# Fitting a nanobody to an eL8-family protein

How can a binder cover exposed methionine and phenylalanine side chains while accommodating the charged and polar groups beside them? That is the problem posed by this largely helical site on the ribosomal protein eL8/eL30/eS12/Gadd45 domain-containing protein from Lactobacillales.

Target sequence: MIEEQKVLNLLGMATRAGKLTTGEDLSLKEIRNQSAKIVIVATDASENTKKKVSDKCSYYEIPFIIHFTRSELSQAIGRERTICTITDKGFGKKFRELLSI

Starting nanobody: QWQLVESGGGLVQAGGSLRLSCTASGFILGYYMNGWYRQTAGNEREWVAFIDPSGDSVYADSVEGRFTISRDNAKNTVYLQMNSLKPEDTAVYYCAAGPLQPRRSEGFDYWGQGTPVTVSS

All structures and binding effects here are inferred by computation, not observed. Numbering is sequential along each chain, rather than by an antibody scheme. Each round changes the incumbent, the best design so far, and changes carry forward only when a variant replaces it. Changed positions belong to the binder, and the residues they touch belong to the target.

## CDR3 and the neighbouring loops

Problem 1. CDR3 residue S105 grazes target T15, R16, I77 and R79, while G107 grazes R16. What follows from S to R at position 105 and G to T at position 107?

Solution. Predicted affinity holds level, and the start remains the incumbent. R105 finds no steady partner, while T107 makes a backbone hydrogen bond with R16, apparently without net benefit.

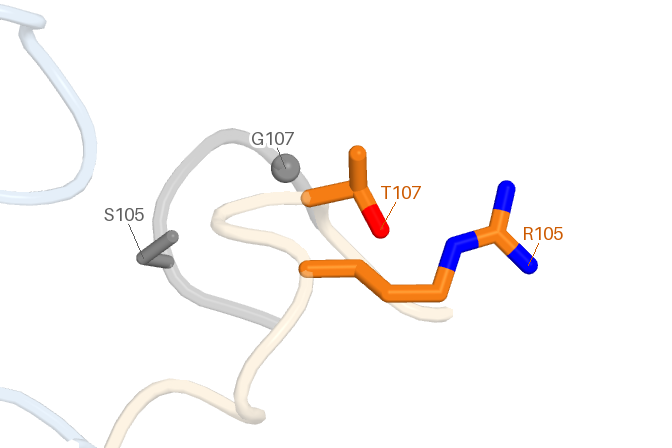
S to R at position 105 and G to T at position 107, with old side chains gray, new ones orange and target residues, in views that include them, blue. Each close-up shows one of several predicted models, with close polar atoms joined by dashes; the text counts only contacts that most of the models share.

Problem 2. In CDR2, S57 makes a backbone hydrogen bond with K94; in CDR3, F108 rests against R16. What about S to T at position 57 with F to D at position 108?

Solution. The modelled interface improves, making this the incumbent. T57 only grazes K94 and D108 has no steady contact, but binder D109 gains a salt bridge with target R16. Removing the ring may let the loop resettle.

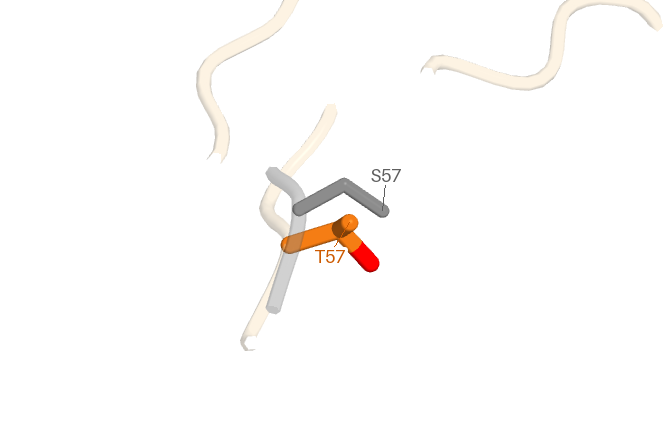
S to T at position 57.

Problem 3. M33 in CDR1 lies against M13, and R104 in CDR3 brushes G78. How do M to K at position 33 and R to K at position 104 fare?

Solution. Predicted affinity falls sharply, and no reliable pose emerges. A charge beside nonpolar M13 is a plausible cause, though neither change is isolated.

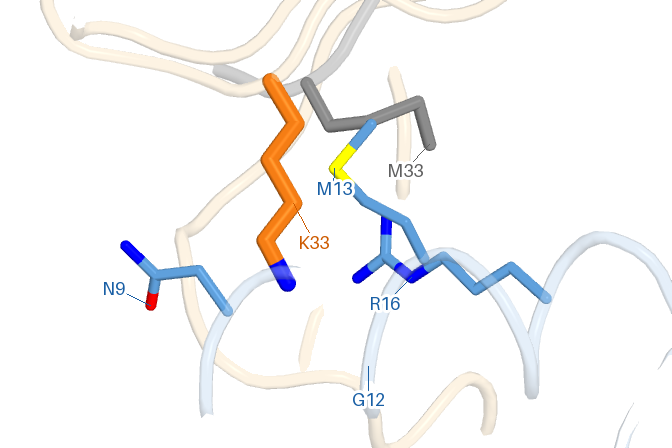
M to K at position 33, with target N9, G12, M13 and R16.

Problem 4. Y31 in CDR1 has no steady partner, while V58 in CDR2 touches M13 and F91. What do Y to R at position 31 and V to L at position 58 do?

Solution. Predicted affinity rises, and both changes carry forward. R31 remains unengaged, and L58 meets G90 and F91. Leucine's longer reach may suit this nonpolar patch.

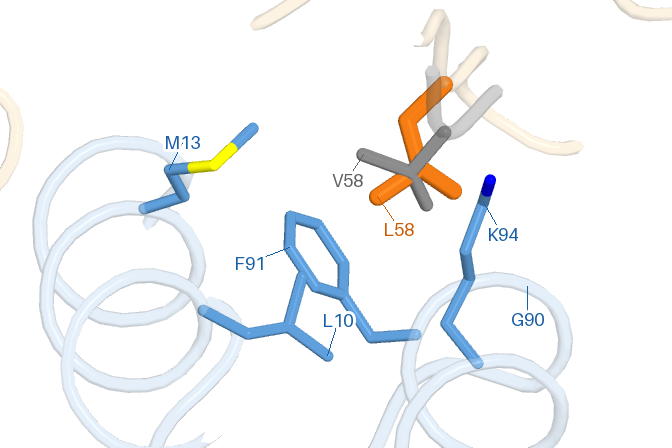
V to L at position 58, with target M13, G90, F91 and K94.

## CDR3 and the nonpolar face

Problem 5. In CDR3, P99 makes a backbone hydrogen bond with R16, while Q101 hydrogen-bonds to N9 and touches A76. What follows from P to D at position 99 and Q to L at position 101?

Solution. The modelled interface deteriorates severely. D99 keeps the backbone bond, but L101 only skims the target. Losing glutamine's hydrogen-bonding amide may be responsible.

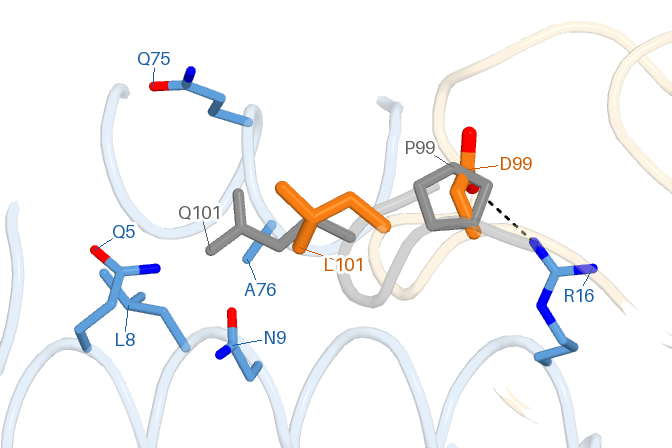
P to D at position 99 and Q to L at position 101, with target N9, R16 and A76.

Problem 6. S54 in CDR2 lacks steady contacts, and Q101 engages N9 and A76. What about S to G at position 54 with Q to F at position 101?

Solution. Predicted affinity falls. G54 stays unengaged; F101 touches L8, N9 and A76 and makes a backbone bond with R16. These contacts may not replace the N9 hydrogen bond.

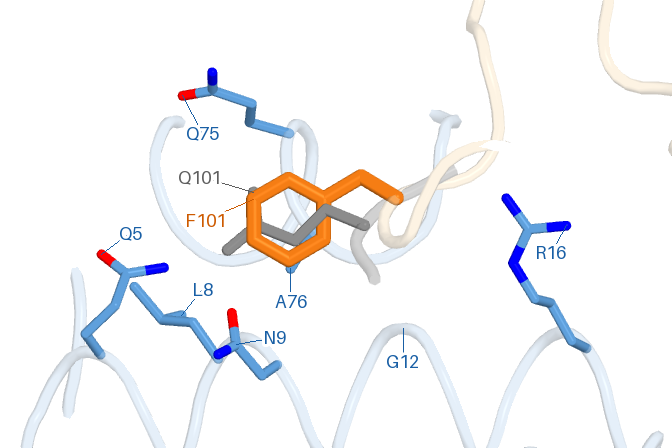
Q to F at position 101, with target L8, N9, R16 and A76.

Problem 7. F50 in CDR2 covers M13, R16, A17 and F91, and Q101 bonds to N9. How do F to W at position 50 and Q to L at position 101 fare?

Solution. A large fall in predicted affinity follows. W50 touches L10, M13 and F91, leaving R16 and A17, while L101 makes only glancing contacts. Both ring bulk and the missing amide could contribute.

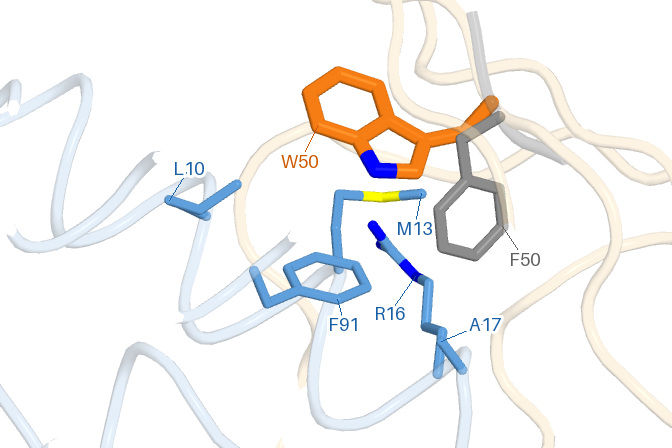
F to W at position 50, with target L10, M13, R16, A17 and F91.

Problem 8. L58 meets G90 and F91; L100 in CDR3 touches N9 and makes a backbone bond with R16. What do L to S at position 58 and L to P at position 100 do?

Solution. Predicted affinity falls steeply, with no dependable pose to inspect. Serine offers less nonpolar surface and proline constrains the backbone, so either could be at fault.

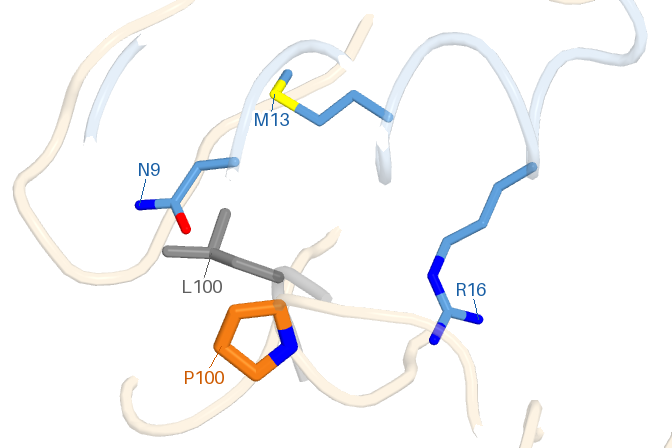
L to P at position 100, with target N9, M13 and R16.

## Around target M13 and R16

Problem 9. P99 has its backbone bond with R16. What happens with P to E at position 99 alone?

Solution. Predicted affinity is essentially unchanged, and the incumbent stays. E99 keeps the bond, suggesting that the backbone matters more here than the side chain.

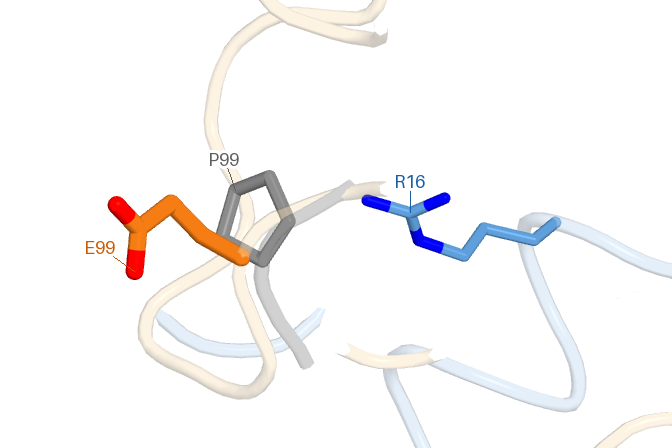
P to E at position 99, with target R16.

Problem 10. Binder M33 rests against target M13. What follows from M to L at position 33?

Solution. The modelled interface improves greatly, and L33 joins the incumbent. It still touches M13, which binder L100 now reaches too. Branched, less flexible leucine may allow a snugger fit around that methionine.

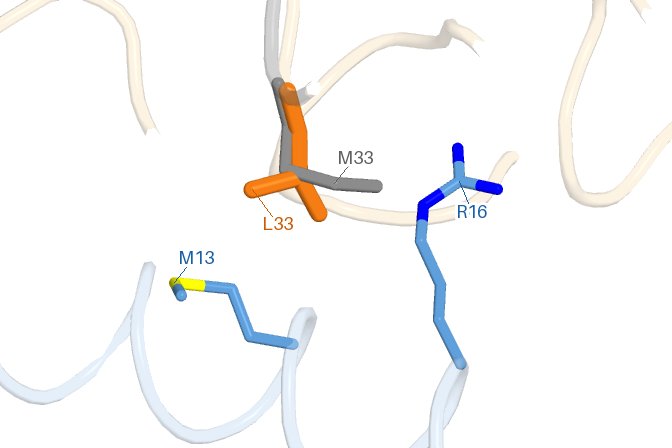
M to L at position 33, with target M13 and R16.

Problem 11. L100 now lies against N9 and M13. What does L to Q at position 100 do?

Solution. Predicted affinity stays level, so L100 remains. Q100 preserves both contacts, adding a hydrogen bond to N9 and a backbone-to-backbone bond with M13. The cost of stripping water from the amide may offset these gains.

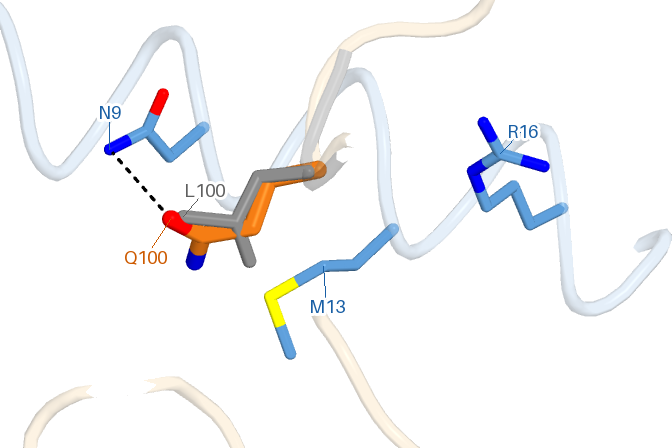
L to Q at position 100, with target N9, M13 and R16.

Problem 12. L100 touches N9 and M13, while Q101 engages N9 and A76. What about L to T at position 100 with Q to I at position 101?

Solution. The modelled interface deteriorates. T100 keeps both contacts and adds a backbone bond with R16. I101 retains A76 but loses the N9 bond, a likely cost.

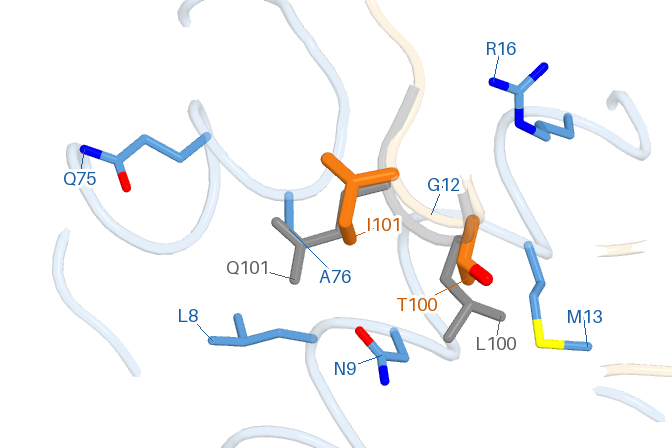
L to T at position 100 and Q to I at position 101, with target N9, M13, R16 and A76.

Problem 13. G98 in CDR3 brushes R16, the backbone-bond partner of P99. How do G to P at position 98 and P to V at position 99 fare?

Solution. Predicted affinity falls. P98 still brushes R16, but V99 loses the bond and binder P102 leaves target G12 and T15. Moving the proline may reshape the loop.

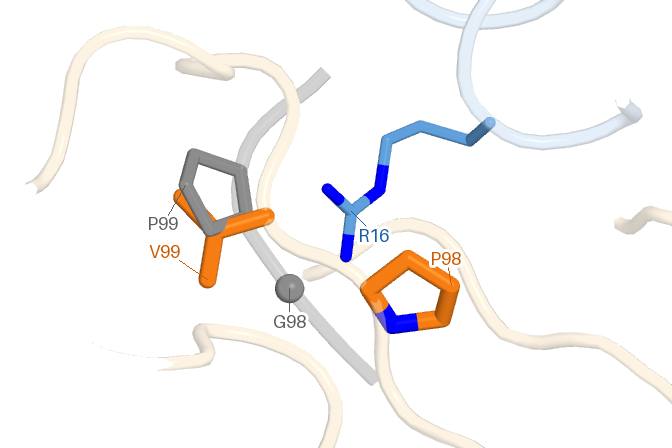
G to P at position 98 and P to V at position 99, with target R16.

Problem 14. G98 grazes R16, and G107 has no steady partner. What follows from G to K at position 98 and G to L at position 107?

Solution. The modelled interface deteriorates badly. K98 presses against R16, L107 stays unengaged, and binder L100 loses target N9 and M13. Charge repulsion or lost glycine flexibility could displace the loop.

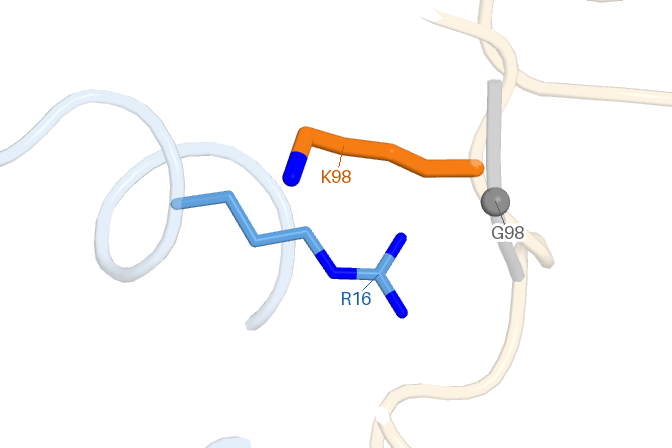
G to K at position 98, with target R16.

## Across CDR2 and CDR3

Problem 15. L58 covers G90, F91 and K94, while D108 lacks steady contacts. What do L to V at position 58 and D to F at position 108 do?

Solution. With these starting residues restored, predicted affinity falls. V58 misses G90 and F108 regains R16, while the salt bridge between binder R104 and target E80 disappears. Shorter reach and a shifted CDR3 may both matter.

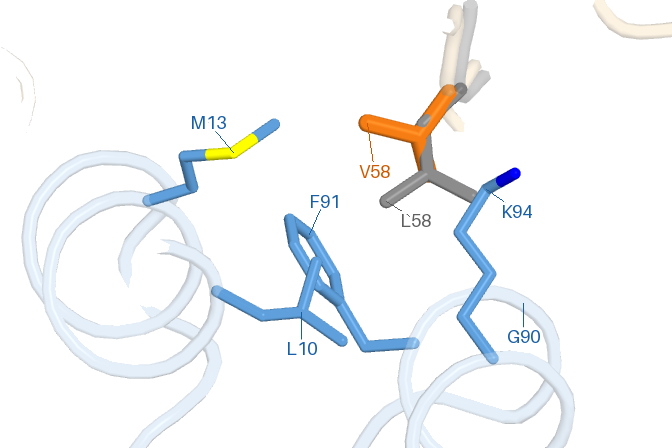
L to V at position 58, with target G90, F91 and K94.

Problem 16. P99 makes a backbone bond with positively charged R16. What happens with P to K at position 99?

Solution. Predicted affinity barely moves, and P99 stays. Lysine keeps the bond just as glutamate does, so charge seems unimportant here.

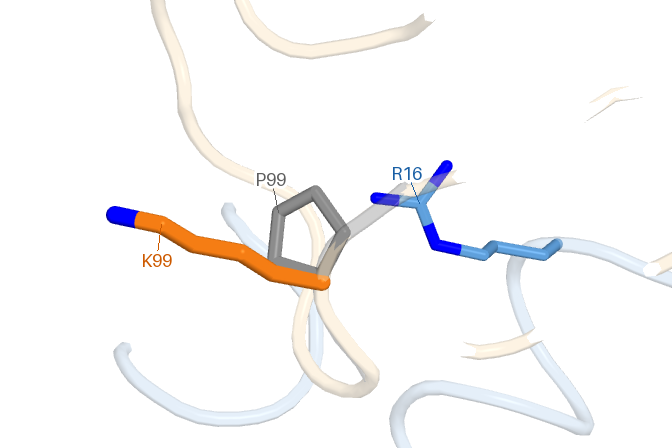
P to K at position 99, with target R16.

Problem 17. Q101 hydrogen-bonds to N9 and touches A76. What does Q to F at position 101 do alone?

Solution. Predicted affinity falls sharply. F101 lies against L8, N9 and A76 without the hydrogen bond, and binder P102 loses target R16. This spot apparently prefers an amide to nonpolar bulk.

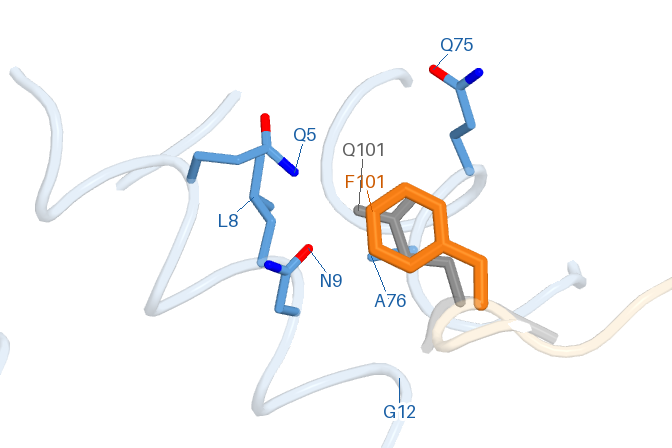
Q to F at position 101, with target L8, N9 and A76.

Problem 18. F50 covers M13, R16, A17 and F91; P102 in CDR3 meets G12, T15, R16 and I77. What about F to M at position 50 with P to H at position 102?

Solution. The modelled interface deteriorates greatly. H102 keeps proline's partners, but M50 misses F91 and binder R104 loses its salt bridge. Lost aromatic packing or loop rigidity could explain this.

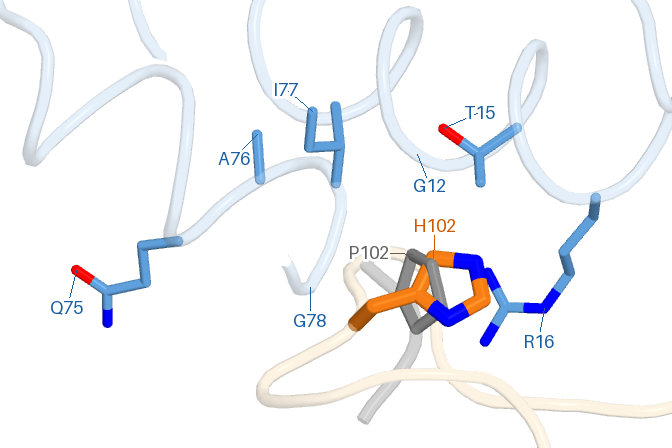
P to H at position 102, with target G12, T15, R16 and I77.

Problem 19. L58 touches G90, F91 and K94, and D108 has no steady partner. How do L to Y at position 58 and D to F at position 108 fare?

Solution. Predicted affinity falls. Y58 shifts to L10 and M13, F108 meets R16, and binder Q101 loses its N9 bond. Either ring may disturb the fit.

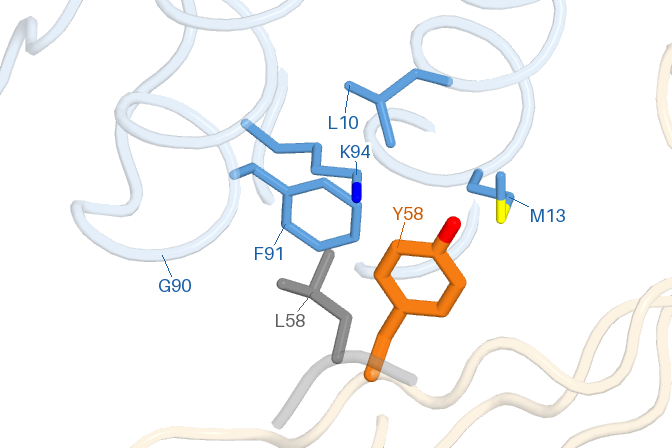
L to Y at position 58, with target L10, M13, G90, F91 and K94.

## The whole interface

The best design comes from round 10, with predicted affinity far above the start and a confidently modelled interface. It carries the new residues R31, L33, T57, L58 and D108.

Its sequence: QWQLVESGGGLVQAGGSLRLSCTASGFILGRYLNGWYRQTAGNEREWVAFIDPSGDTLYADSVEGRFTISRDNAKNTVYLQMNSLKPEDTAVYYCAAGPLQPRRSEGDDYWGQGTPVTVSS

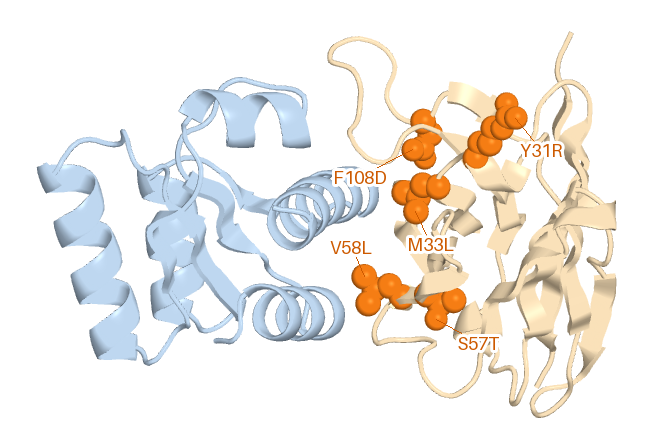
The final complex, target pale blue and binder pale orange, with side chains that differ from the start as orange spheres.

The predictions favor a nonpolar cover for target M13, A17 and F91: leucine at binder position 33 and, on evidence from paired changes, leucine at 58 and phenylalanine at 50. In the framework, which is never varied, W47 extends this cover and Y37 hydrogen-bonds to the backbone of target R16.

In CDR3, they favor glutamine at 101 to bond with target N9, and leucine or glutamine at 100 against N9 and M13. Position 99 accepts either charge while keeping its backbone bond with R16. Less directly, they support keeping flexible G98, rigid P102, D108, and R104 opposite target E80.

The predictions argue against nonpolar replacements at 101. Paired changes also cast suspicion on lysine at 33 or 98, proline at 98 or 100, and phenylalanine at 108.